Engineer: The target is a DUF3016 domain-containing protein from Roseateles.

Target sequence: MPMVVLSSALLLVGAAHAHVEVRFLEPQKFSDVGQSTVDRERVLQELQAHLRSLGDRLLPGRDLVIDVSDVNLAGELEPHGRSMEMLRVMRNVTIPSMELRYTLSEGGKEVRSAKARLQDMSYLGSFNRVDANDSLRFEKKMMDDWFAKEFAAEIAAGKQVK

Starting minibinder: QRFSRQQRRDMRIVERVIPLNTRFVARIVRRYARQVRRRARRAGLGFEDDEEEEELAEERFRQWLEMQLRKLRNNARWLAEQ

This is the structural model for those sequences.
Amino acid sequence: MPMVVLSSALLLVGAAHAHVEVRFLEPQKFSDVGQSTVDRERVLQELQAHLRSLGDRLLPGRDLVIDVSDVNLAGELEPHGRSMEMLRVMRNVTIPSMELRYTLSEGGKEVRSAKARLQDMSYLGSFNRVDANDSLRFEKKMMDDWFAKEFAAEIAAGKQVK
Amino acid sequence: QRFSRQQRRDMRIVERVIPLNTRFVARIVRRYARQVRRRARRAGLGFEDDEEEEELAEERFRQWLEMQLRKLRNNARWLAEQ
């Protein structure tokens, strides 16, 4: 009876609803997310999308709630000329960083909560797989590295990484 | 050169006072803004376009200093929580 095979396949597909929720707490107080309110909103949306993509790819079937309390972009805005036009200058000491707290859950039960400060002290000196034209390539690499390390056990238990 | 001599001096002052409270840095911002206005008046640059450019530069510099203050405050908060 071919109907039994189809029913089994449909049951295996039904568990794809776990998500990453990212909340930014008082983003007007963040260290450095660009100079304008418009830039801040764009940066935070891109960082949120990146974290969601990491969770969807590496932690399927799990829920991750992330509360971000600070974002400090790589480099530093420096005023230039009489107009005080801001240019972002990358130096070895102006490392990117991020502060967050997360709760990892599975099946509605909390697995773990933790607080973290993400940093990349060698962001100019290490290989970066993120697109060189991406203005947030350093932050995204920092997030990739943290995510892989922080959730290594869950990633190893569930999936092969492509 | 990208910055005036006074702007570079003010930046070095901010860097040296990073461990100090925010009132001192805010005072530096207000003094810088007053100096820019006085310099424009002495040069006879009372034209509307010149005043608008100076006001924009003052606002940009103030925003830059506020960013430095946020960095200081957030780092101190993190260290205190460890």

Analyst: All structures and changes in binding here come from computational prediction, not from lab measurement.

Engineer: What does F3G/F61L/Q82H do to the binder?

Analyst: It scores level with the start, which remains the working design. Leucine at 61, in helix 2, rests against target M84 as phenylalanine did, so that contact seems not to need a ring. Binder loop positions 3 and 82 make little or no contact either way.

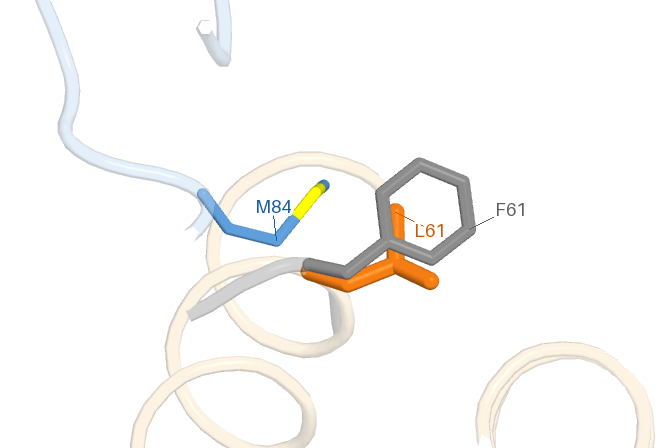
F61L beside target M84, with the old side chain gray, the new one orange and target residues blue. The close-ups each come from a single predicted structure, whose polar contacts are dashed; only those that persist from model to model count as bonds in the text.

Engineer: How about F3Q/L20Y/F24R?

Analyst: It is predicted to stabilize the complex and becomes the working design. Helix 1 residues L20 and F24 had no steady contact. Now Y20 hydrogen-bonds to target R91 and lies against V93, while R24 forms a salt bridge with target E76. The binder shifts, bringing its I28, R31 and Q35 onto target P79 and R82. Q3 stays clear, so recruiting helix 1 probably explains the gain, though no mutation is isolated.

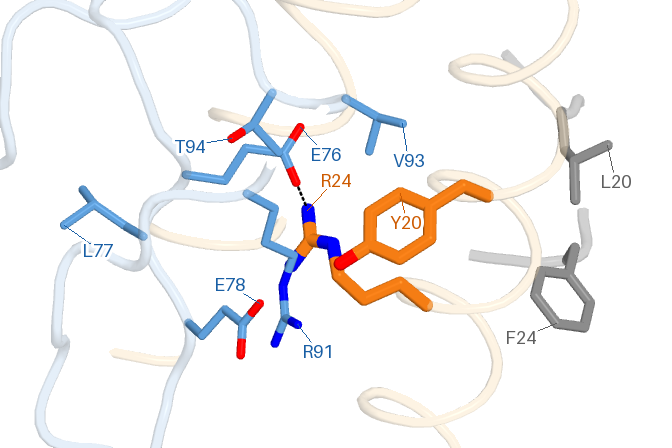
L20Y/F24R near target E76, R91 and V93, with the old binder overlaid on the new pose.

Engineer: And Y32K/K71V/N74M?

Analyst: That ranks far worse, with no reliable placement on the target. Binder Y32 had covered target M84, K71 had paired with target D32 and E76, and N74 had hydrogen-bonded to target K29, S31 and D70. Valine and methionine side chains cannot replace those polar bonds, a plausible part of the loss.

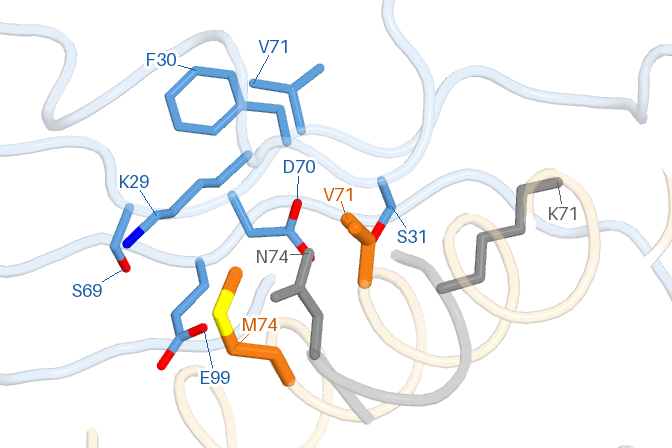
N74M/K71V overlaid on the earlier pose, near target K29, S31 and D70.

Engineer: What happens with Y20E/R39A/N75L?

Analyst: The ranking hardly moves, so it is not kept. Binder E20 still touches target V93 but loses the hydrogen bond to R91, and L75 loses the one to target R117. Binder R39 was only peripheral. Binder R24 gains a salt bridge with target E78, which may compensate.

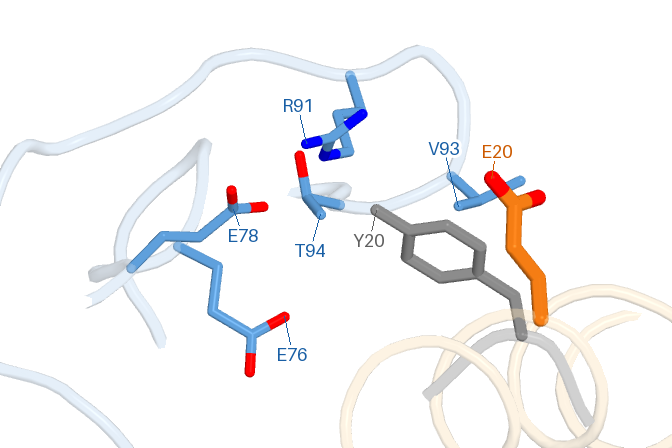
Y20E with target E78, R91 and V93.

Engineer: Where does R60I/W64I/Q82Y land?

Analyst: Far below the working design, without a dependable bound structure. In helix 2, R60 and W64 had hydrogen-bonded to the target backbone at S83 and L77, while covering its P79 and M84 through M86. Isoleucine is shorter and has no side-chain donor, so it probably fills neither role. Binder Q82 had only grazed the target.

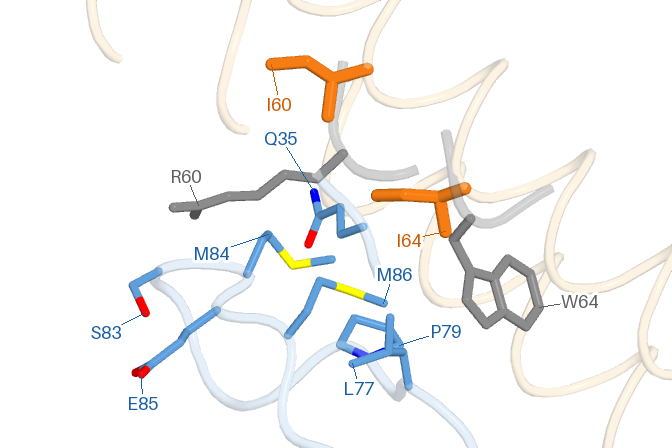
W64I/R60I with target L77, P79, S83 and M86.

Engineer: What about V17A/L69Q/N74S?

Analyst: This ranks better and is carried forward as the working design. Serine at 74 keeps the hydrogen bonds to target S31 and D70, giving up the one to K29. Binder A17 and Q69 make no steady contact. Elsewhere, binder D10 reaches target Q119 and E53 meets target R82, while bonds to target R91 and R117 disappear. The smaller serine may let the helices settle differently, but the three mutations cannot be separated.

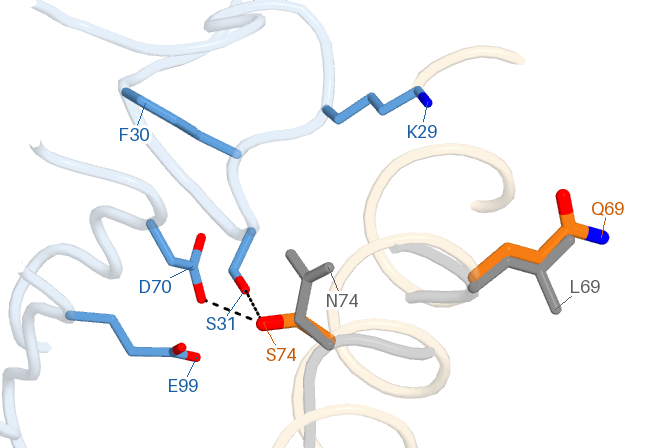
N74S/L69Q, with target K29, S31 and D70 drawn.

Engineer: How does R5P/E48D/A76L compare?

Analyst: It scores about the same and is set aside. These binder positions, in helix 1, the connecting loop and helix 2, stay off the target before and after.

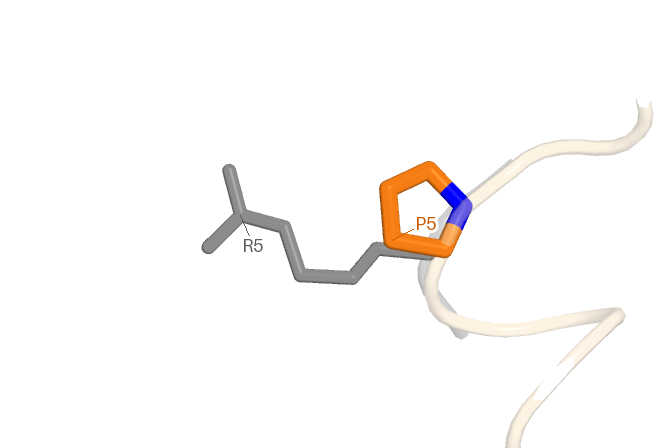
R5P, with no target residue near enough to draw.

Engineer: And R39A/A57L/R60F?

Analyst: It is predicted to destabilize the complex greatly, and the binder's position becomes uncertain. Binder A57 had sat against target S83 and M84, where leucine may be crowded, and phenylalanine cannot reproduce R60's hydrogen bonds to target S83. R39A appeared earlier in a neutral design, making it the least likely cause.

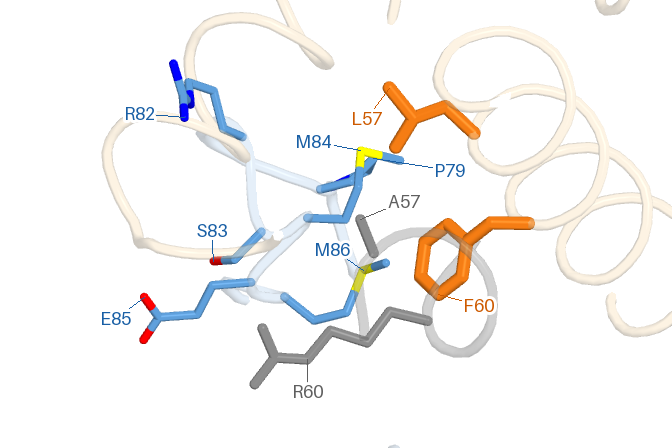
R60F/A57L overlaid on the earlier pose, near target S83, M84 and E85.

Engineer: What comes of Y32V/N75Q/R77F?

Analyst: It ranks much worse. Binder R77 trades its salt bridge with target E99 for a phenylalanine contact with target R117. Binder V32 still touches target M84, and position 75 had scarcely made contact. Target R82 also loses contacts with binder Q35 and E53, so the cost may be spread across both helices.

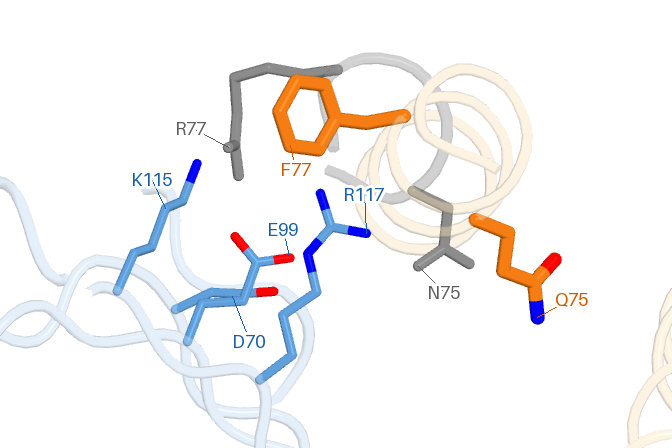
R77F/N75Q with target E99 and R117.

Engineer: What does N21Q/Q35I/E48D give?

Analyst: A near tie, leaving the working design unchanged. Binder Q35 had hydrogen-bonded to the backbone of target R82, whereas isoleucine simply leans on that residue, suggesting the bond is dispensable. Binder position 21 still only brushes target E76, and 48 stays clear.

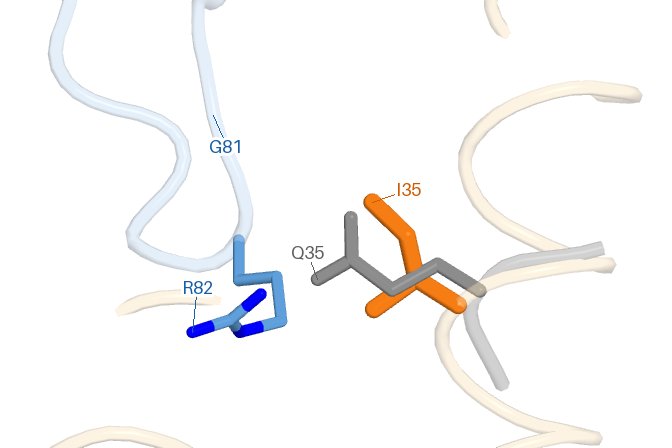
Q35I beside target G81 and R82.

Engineer: How does M11I/P19R/T22I fare?

Analyst: Predicted stability is essentially unchanged, and it is not adopted. None of these helix 1 positions engages the target with either side chain. Elsewhere, binder Y20 regains its hydrogen bond to target R91, while binder D10 and S74 lose theirs to target Q119 and S31.

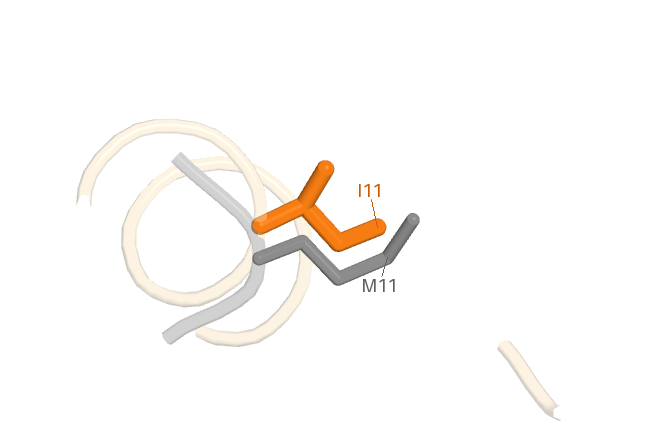
M11I, with the old binder overlaid on the new pose and no target residue close by.

Engineer: And D10K/Y20F/E53D?

Analyst: That scores far below the working design. All three positions disengage: 10 from target Q119, 20 from target V93 and T94, and 53 from target R82 and S83. Aspartate keeps the charge but may be too short for E53's salt bridge to target R82. Some of these contacts also lapsed in neutral designs, so the combined loss may be what matters.

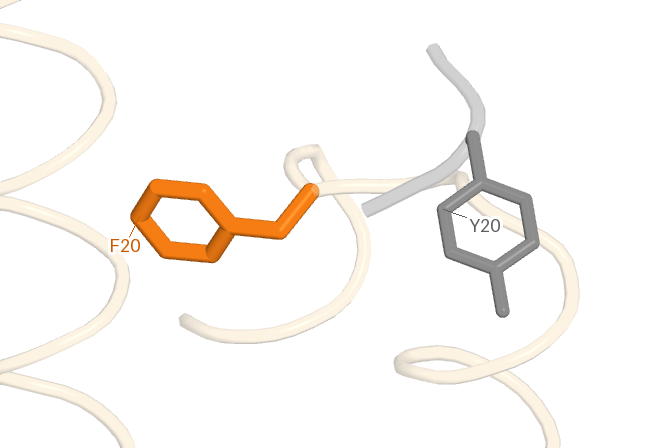
Y20F, with the old binder overlaid on the new pose and no target residue within drawing range.

Engineer: What about Y20L/R24F/S74N?

Analyst: Restoring these starting residues is predicted to destabilize the complex sharply. Binder L20 and F24 let go of target V93, T94 and E76, the pose shifts, and binder I13 and I28 lose contacts too. N74 recovers its bond to the backbone of target K29, but helix 2's gains apparently cannot offset helix 1's losses.

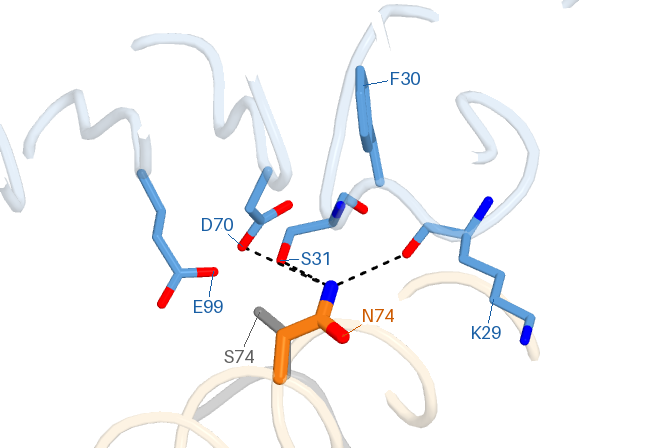
S74N with target K29, S31 and D70.

Engineer: Where does R31L/E53R/K71Y rank?

Analyst: Far worse than the working design. Leucine drops binder R31's hydrogen bond to the backbone of target P79. Charge reversal at 53 removes the salt bridge with target R82, and Y71 touches target S31 and N72 but cannot form lysine's salt bridge with D32. Any of these lost polar links could contribute.

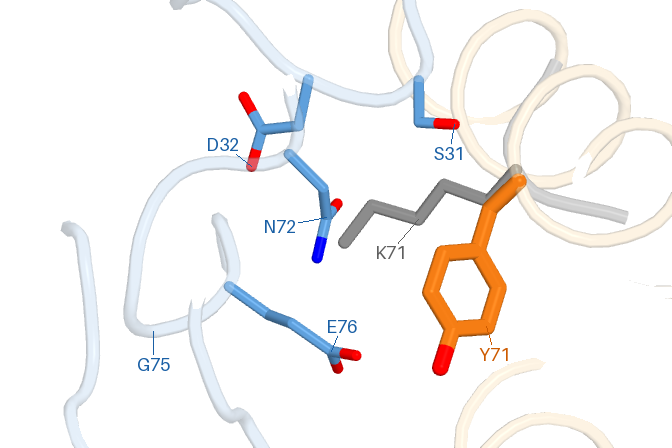
K71Y with target S31, D32 and N72.

Engineer: What is the effect of R39E/A57Y/S74R?

Analyst: It scores far lower. Binder R74 reaches target N72 and S97, leaving serine's partners, target S31 and D70. Y57 spreads over target R82 through M84, while binder E53 and R60 lose contacts there, suggesting that the ring displaces its neighbours. Position 39 stays off the target.

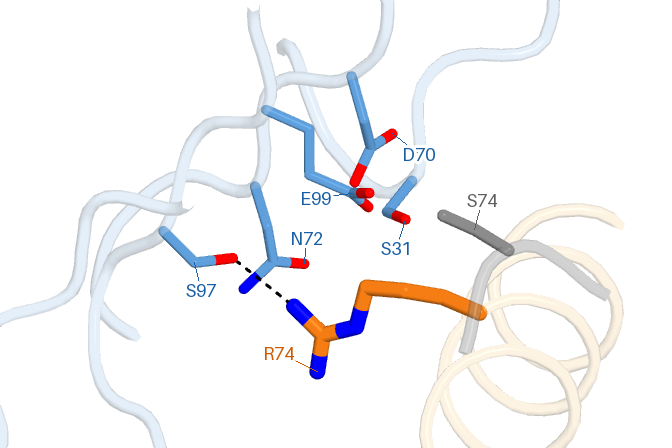
S74R with target S31, D70, N72 and S97.

Engineer: And A57L/R60A/K71E?

Analyst: It ranks much worse, and no trustworthy bound arrangement emerges. Alanine at 60 cannot supply arginine's hydrogen bonds to target S83, and leucine at 57 adds bulk nearby. Glutamate at 71 would face target D32, probably turning attraction into repulsion.

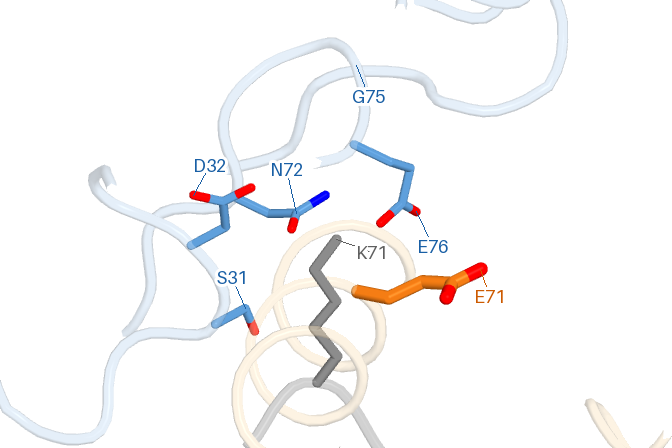
K71E overlaid on the earlier pose, near target S31, D32 and E76.

Engineer: Which design is best overall?

Analyst: The one combining F3Q/L20Y/F24R with V17A/L69Q/N74S. It ranks far better than the start, and its interface is predicted with confidence.

Its sequence: QRQSRQQRRDMRIVERAIPYNTRRVARIVRRYARQVRRRARRAGLGFEDDEEEEELAEERFRQWLEMQQRKLRSNARWLAEQ

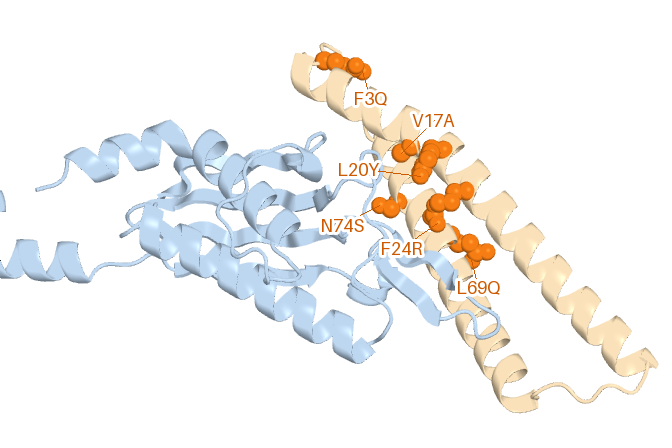
The final complex, with the target pale blue, the binder pale orange and side chains that differ from the start as orange spheres.

Engineer: What does this target want from a binder?

Analyst: The predictions favor engaging both helices, although grouped mutations make each position's role an inference. On helix 2, they favor R60 and W64, large side chains that donate hydrogen bonds to the target backbone while covering its L77 to M86 stretch. Beside them, position 57 seems best kept small, and 61 accepts phenylalanine or leucine against target M84. Binder E53, K71 and R77 complement the charges of target R82, D32 and E99, and a small polar residue at 74 suits target S31 and D70.

On helix 1, they favor arginine at 24 against target E76, and a residue at 20 that reaches target V93, as tyrosine and glutamate both do. Binder I28, R31 and Y32 add contacts at target P79 and M84.

The changes to avoid, as modelled, are replacing R60 or W64, removing or reversing the paired charges, putting long or bulky side chains at 57 or 74, and letting helix 1 disengage. Mutations confined to positions away from the target make little predicted difference.